# Reviewing a minibinder for a bacterial ABM domain-containing protein

The target is a bacterial ABM domain-containing protein, with the sequence: MVKVALLVRLEAKPGKVAEVEDFLRGGLPLVQEEPDTTAWFALRLGPQSFGIFDAFDSEMGLQAHMAGKVAAALMEHAGELFSEPPQIERLEVLAAKLPADDEDEAL

The starting binder has 90 residues: SEEKFKKIEKKAEEILKEGTAEEIAQAISILSKVLTVEEFEELLKLKAKGASDEEIAKLALEYAKKNGFPEELAEKILKKIEEVLKKRNQ

Computed backbone of the complex, before any changes:
Amino acid sequence: MVKVALLVRLEAKPGKVAEVEDFLRGGLPLVQEEPDTTAWFALRLGPQSFGIFDAFDSEMGLQAHMAGKVAAALMEHAGELFSEPPQIERLEVLAAKLPADDEDEAL
Amino acid sequence: SEEKFKKIEKKAEEILKEGTAEEIAQAISILSKVLTVEEFEELLKLKAKGASDEEIAKLALEYAKKNGFPEELAEKILKKIEEVLKKRNQ
């Protein structure tokens, strides 16, 4: 059950919208290597506005994500892709609905 | 904890071979295990404003020390960063 989340807001530089989109889509295979990242979403918020929302069962999972390849890629490319500094919010998850584990349903 | 810090230091040094932007970003990401989300966000803001990889890595190490990362280990990482960047500079 997820308990903590991060919300990242990203504004693409003019002429970099396609590159930000490719960057975000490329994050999926990287985050799939993170067993403790319970949910991860790359989001379009507007024509030049994007976001990442991810959720974790524990603080340990959040810290592992911060040390992961998605976070490293964000640090590597932040100077070339975004017109404004990326904003990161740490959030408490009050309620969530995610797909159930099939093994749990097979009682 | 002392084991965790030594593993972080060793991993960061192993990442830093040629001093590429990718390597430095990966080393900063490893250090994020001992940074707050707010501190990582501040590093991203500096990067987005055009700070050099060296400036960002030095600030990351200062945050790590503030948060309890041993100064001796931070100096090893800093020394490695300076070494690989000197090799890359023209």

The site combines a helical stretch of the target (M66, A67, A71, A72, L74, M75, E76, A78), a loop (E84 to P86) and strand residues (L6, Q87, I88, R90). The binder's helix 2, including positions 22 to 33, lies along the helical stretch. Its helix 3, including positions 37 to 48, also reaches the loop and strands.

All structures here are modelled, so every effect on binding is a prediction, not a measurement. Each design applies its swaps to the binder's best version so far, the incumbent, and is compared with it.

## Design 1: position 32

Swapping S to I at position 32 is predicted to diminish binding sharply. Both side chains touch target M66, so the larger one finds no new partner. Further along helix 2, binder E22 loses target E76 and binder A25 loses target M75. The branched side chain may be displacing the helix.

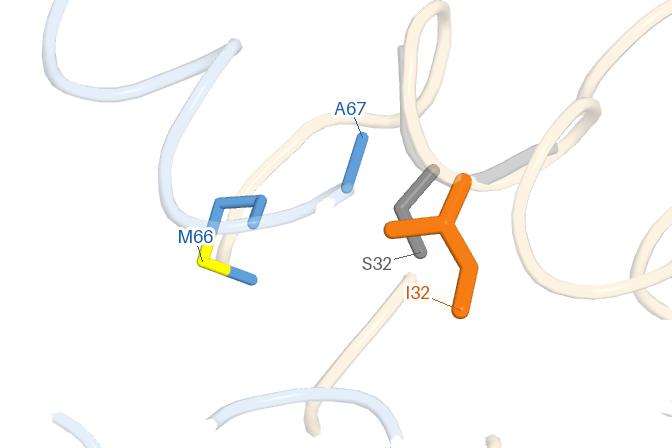
S to I at position 32 beside target M66 and A67, with the old side chain gray, the new one orange and target residues blue. The close-ups each come from a single predicted structure, whose polar contacts are dashed; the description keeps to bonds found in a majority of the models.

## Design 2: position 48

With A to V at position 48, the modelled interaction gets stronger. Alanine reaches only target P85, whereas valine also meets A78 and E84, probably filling a small space between the target's helix and loop. Binder L44 trades target I88 for P86, and binder K47 trades A78 for E76. This design becomes the incumbent.

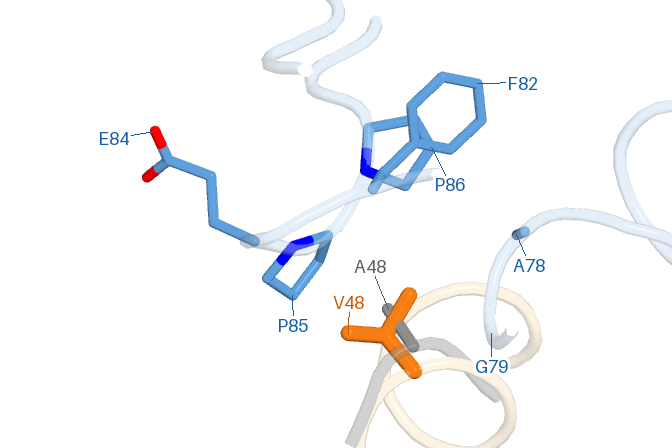
A to V at position 48, with target A78, E84 and P85.

## Design 3: positions 40 and 48

Combining F to M at position 40 with V to L at position 48 makes the binder far less likely to bind, by the model. No reliable pose emerges, so there are no new contacts to read. In the incumbent, F40 sits against target M66, A71, M75 and I88. Losing that ring could be costly, as could crowding the loop with leucine.

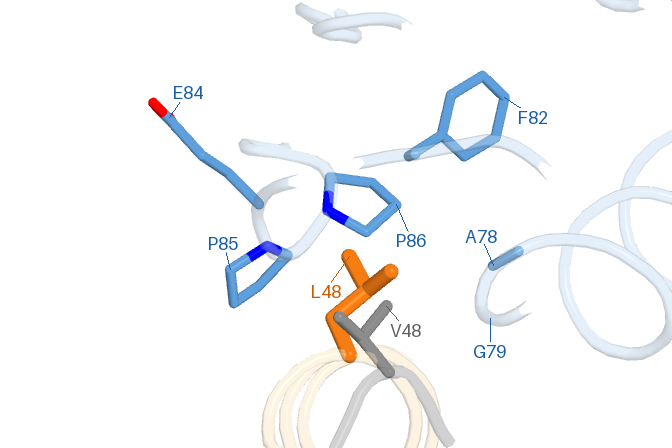
V to L at position 48, with target A78, E84 and P85.

## Design 4: positions 29 and 47

The swaps S to I at position 29 and K to L at position 47 are together predicted to be deleterious. Binder S29 hydrogen-bonds to the target backbone at M66, A67 and G68. Isoleucine cannot, and it rests against A72, M75 and E76 instead. Binder L47 keeps target M75 but loses E76, along with the positive charge that suits this acidic neighbor. Either swap could be responsible.

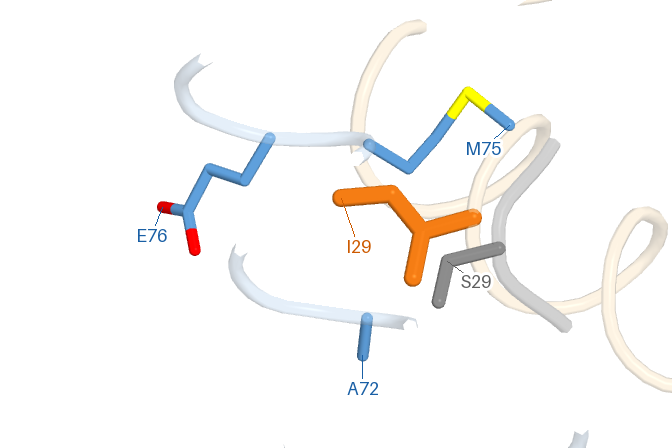
S to I at position 29, with target A72, M75 and E76 and the old binder overlaid on the new pose.

## Design 5: position 29

On its own, S to L at position 29 is predicted to diminish binding greatly. Leucine still touches target A67 and A72, but the backbone hydrogen bonds disappear, and neighboring binder I28 loses target M75. Helix 2 passes close to the target backbone here, and leucine is probably too bulky for the gap.

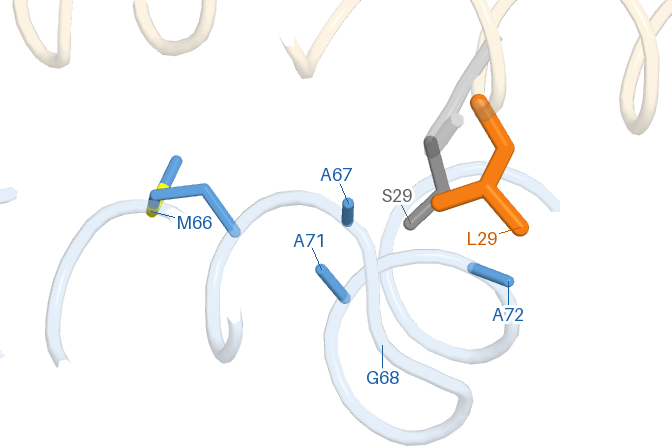
S to L at position 29, with target A67, G68 and A72.

## Design 6: positions 29 and 30

Pairing S to A at position 29 with I to Y at position 30 is predicted to be neutral. Alanine also gives up the hydrogen bonds, but it nestles against target A71 and A72. Position 30 only grazes target A67 with either residue. This suggests that size matters more than the hydroxyl at position 29, although tyrosine could be masking a cost. The incumbent stays.

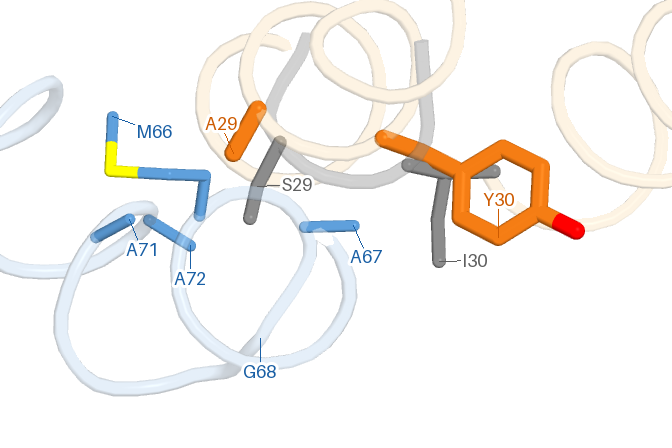
S to A at position 29 and I to Y at position 30, with target A67, A71 and A72.

## Design 7: positions 30 and 44

After I to V at position 30 and L to I at position 44, the modelled interaction gets much weaker. Position 30 remains peripheral, and isoleucine at 44 touches target L74, M75 and P86, just as leucine does. The losses are indirect: binder I28, S29 and K47 part from target M75, A67 and E76, respectively. Both new residues branch close to the backbone, which helices tolerate less well, but the contacts do not identify a cause.

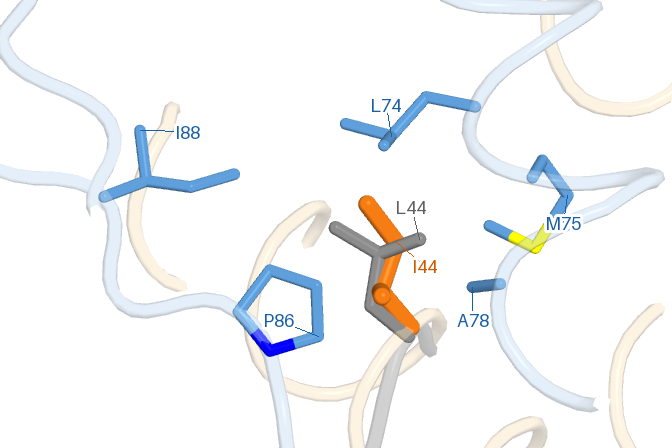
L to I at position 44, with target L74, M75 and P86.

## Design 8: positions 22 and 48

E to Q at position 22, together with V to P at position 48, is predicted to be strongly deleterious. Glutamine removes a like-charge pairing with target E76, which should be harmless or helpful. Proline meets target E84 and P86 but abandons A78 and P85, and it may distort helix 3, making it the likelier problem. New hydrogen bonds from binder S32 and K47 to the target backbone do not rescue the design.

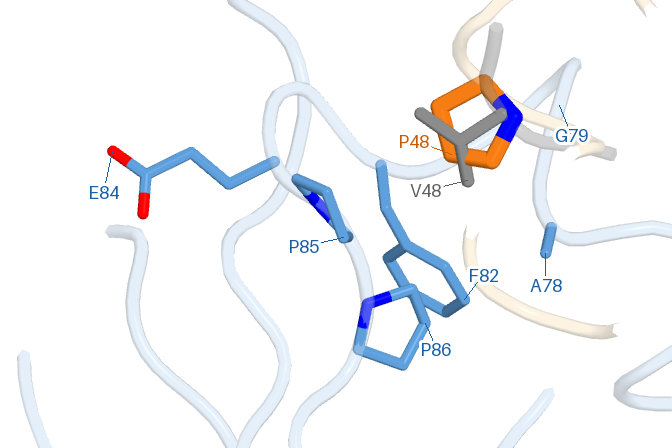
V to P at position 48, with target A78, E84, P85 and P86.

## Design 9: positions 22 and 29

The model finds binding far less likely with E to L at position 22 and S to M at position 29. Leucine keeps only a glancing contact with target E76. Methionine replaces the backbone hydrogen bonds with contacts to target A71, A72 and M75, while binder I28 again loses M75. Crowding at position 29 fits the earlier designs, though position 22 may contribute.

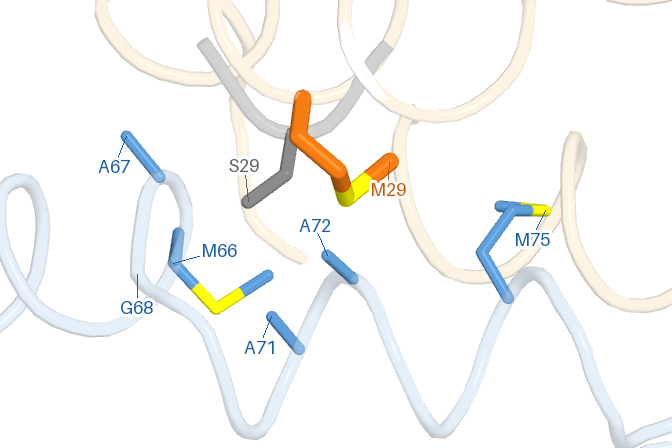
S to M at position 29, with target A71, A72 and M75.

## Design 10: positions 21 and 30

A to S at position 21 and I to Y at position 30 are jointly predicted to boost binding. Both sit at the rim, hardly brushing target E76 and A67, respectively, before or after. Binder E41 gains target Q87, and binder S29 loses its hold on A67. These contacts do not explain the gain, and neither swap can claim it alone. Both enter the incumbent.

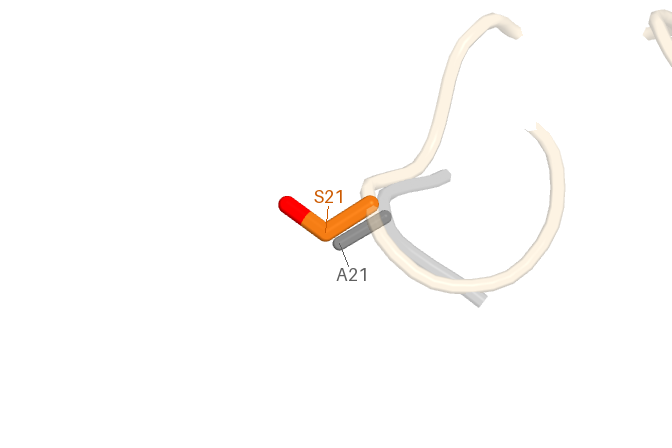
A to S at position 21, with no target residue close enough to be drawn.

## Design 11: position 29

Swapping S to A at position 29 leaves the modelled interaction about the same. Alanine forfeits hydrogen bonds to the backbone of target M66 and G68, keeps A72 and adds A71. Because this swap is isolated, it supports the inference that a small side chain is the main requirement. The incumbent retains serine.

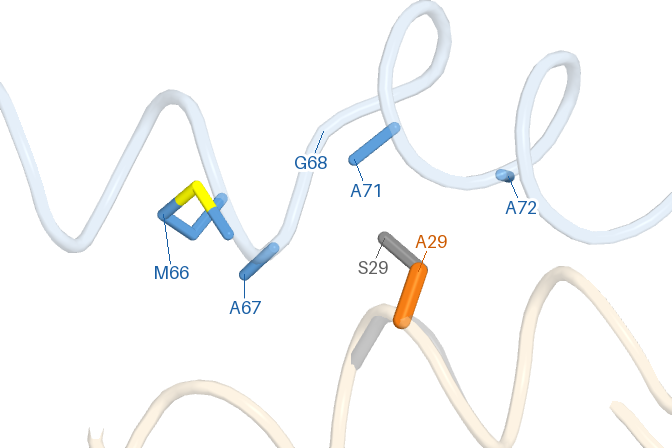
S to A at position 29, with target M66, G68, A71 and A72.

## Design 12: positions 30 and 47

With Y to V at position 30 and K to E at position 47, the binder is less likely to bind, by the model. Glutamate keeps target M75 but exchanges E76 for A78, plausibly because the acidic side chains repel. Valine stays at the fringe of target A67, yet it also undoes part of design 10, so charge may not be the whole explanation.

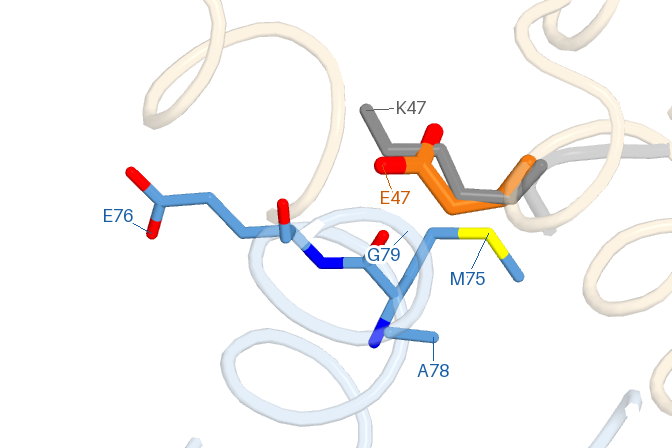
K to E at position 47, with target M75, E76 and A78.

## Design 13: positions 22 and 44

Making E to K at position 22 and L to F at position 44 is predicted to be beneficial. Lysine puts a complementary charge beside target E76, although no salt bridge is modelled. Phenylalanine keeps target L74, M75 and P86 and extends to A78 and I88, apparently filling the hydrophobic groove between helix and strand. Binder V37 also gains target M66. Either swap could drive the gain, and both are carried forward.

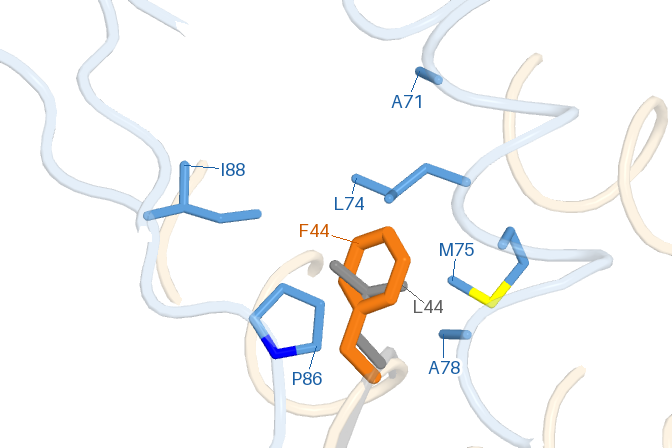
L to F at position 44, with target L74, M75, A78, P86 and I88.

## Design 14: position 37

V to I at position 37 is predicted to have little effect on binding. Valine touches target L6, M66, I88 and R90, while isoleucine keeps only I88 and R90. Binder F40 loses target A71, but binder S32 gains a hydrogen bond to Q63, so the shifts may cancel. Valine stays.

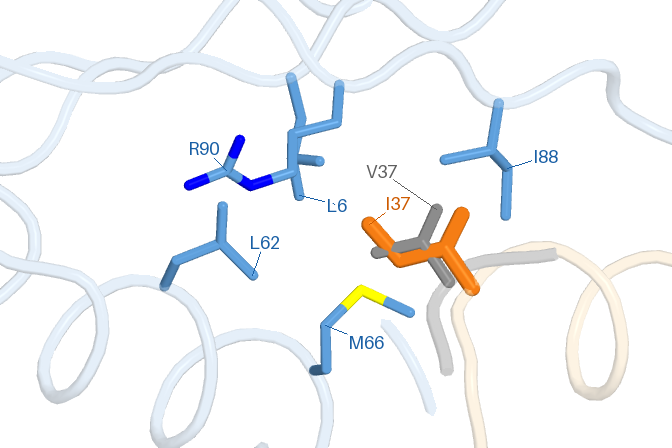
V to I at position 37, with target L6, M66, I88 and R90.

## Design 15: positions 21 and 40

The modelled interaction gets far weaker with S to A at position 21 and F to L at position 40. Position 21 stays at the rim. Phenylalanine spans target M66, A71 and M75, but leucine reaches only M66, and binder S32 loses the hydrogen bonds it makes in the incumbent to the M66 and A67 backbone. As in design 3, the missing ring is a plausible cause, though neither design isolates it.

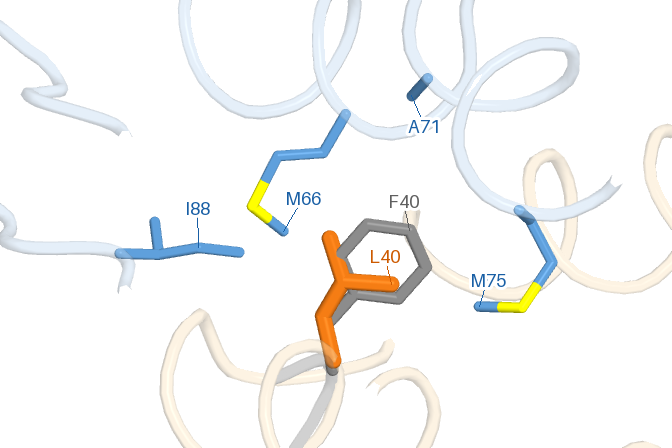
F to L at position 40, with target M66, A71 and M75.

## Design 16: positions 43 and 47

Together, L to M at position 43 and K to R at position 47 are predicted to diminish binding. Methionine touches target M75, as leucine does. Arginine hydrogen-bonds to the M75 backbone and meets A78 but loses E76, and binder I28 slips off M75. Positive charge alone may therefore be insufficient at position 47, though the swap at 43 could also be the cause.

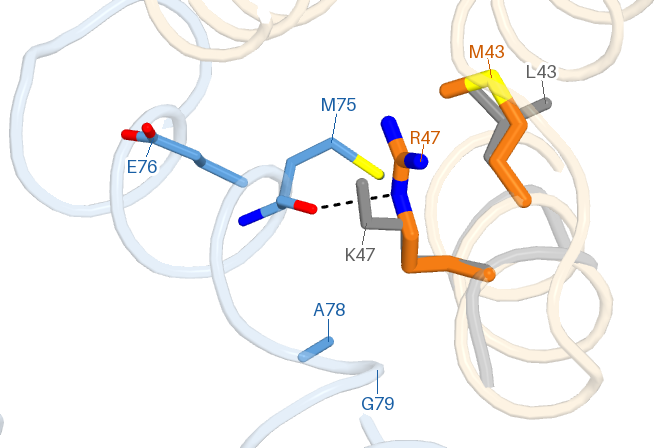
K to R at position 47 and L to M at position 43, with target M75, E76 and A78.

## What the predictions favor

The best binder overall is design 13: SEEKFKKIEKKAEEILKEGTSKEIAQAISYLSKVLTVEEFEELFKLKVKGASDEEIAKLALEYAKKNGFPEELAEKILKKIEEVLKKRNQ

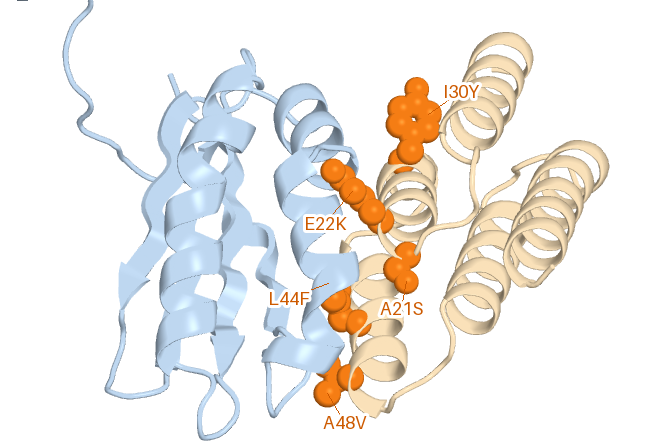
The whole final complex, with the target pale blue, the binder pale orange and side chains that differ from the start as orange spheres.

This binder carries S21, K22, Y30, F44 and V48. Its modelled interface is confident, and it is predicted to bind far better than the start.

The predictions favor a hydrophobic center around target M75, which binder A25, I28, F40, L43, F44 and K47 all touch. Keep aromatic rings at 40 and 44. Flank them with valine or isoleucine at 37, facing the strands, and valine at 48, facing the loop. Binder E41 adds a hydrogen bond to the backbone of target I88.

Helix 2 appears to need small residues where it approaches the target backbone: serine or alanine at 29 and serine at 32. Lysines at 22 and 47 suit target E76, and S21 and Y30 are worth keeping as a pair, although their role is unexplained.

Avoid bulk at 29 and isoleucine at 32. Treat replacing F40 or K47, isoleucine at 44, and leucine or proline at 48 as risky, remembering that each of these fared poorly only alongside another swap.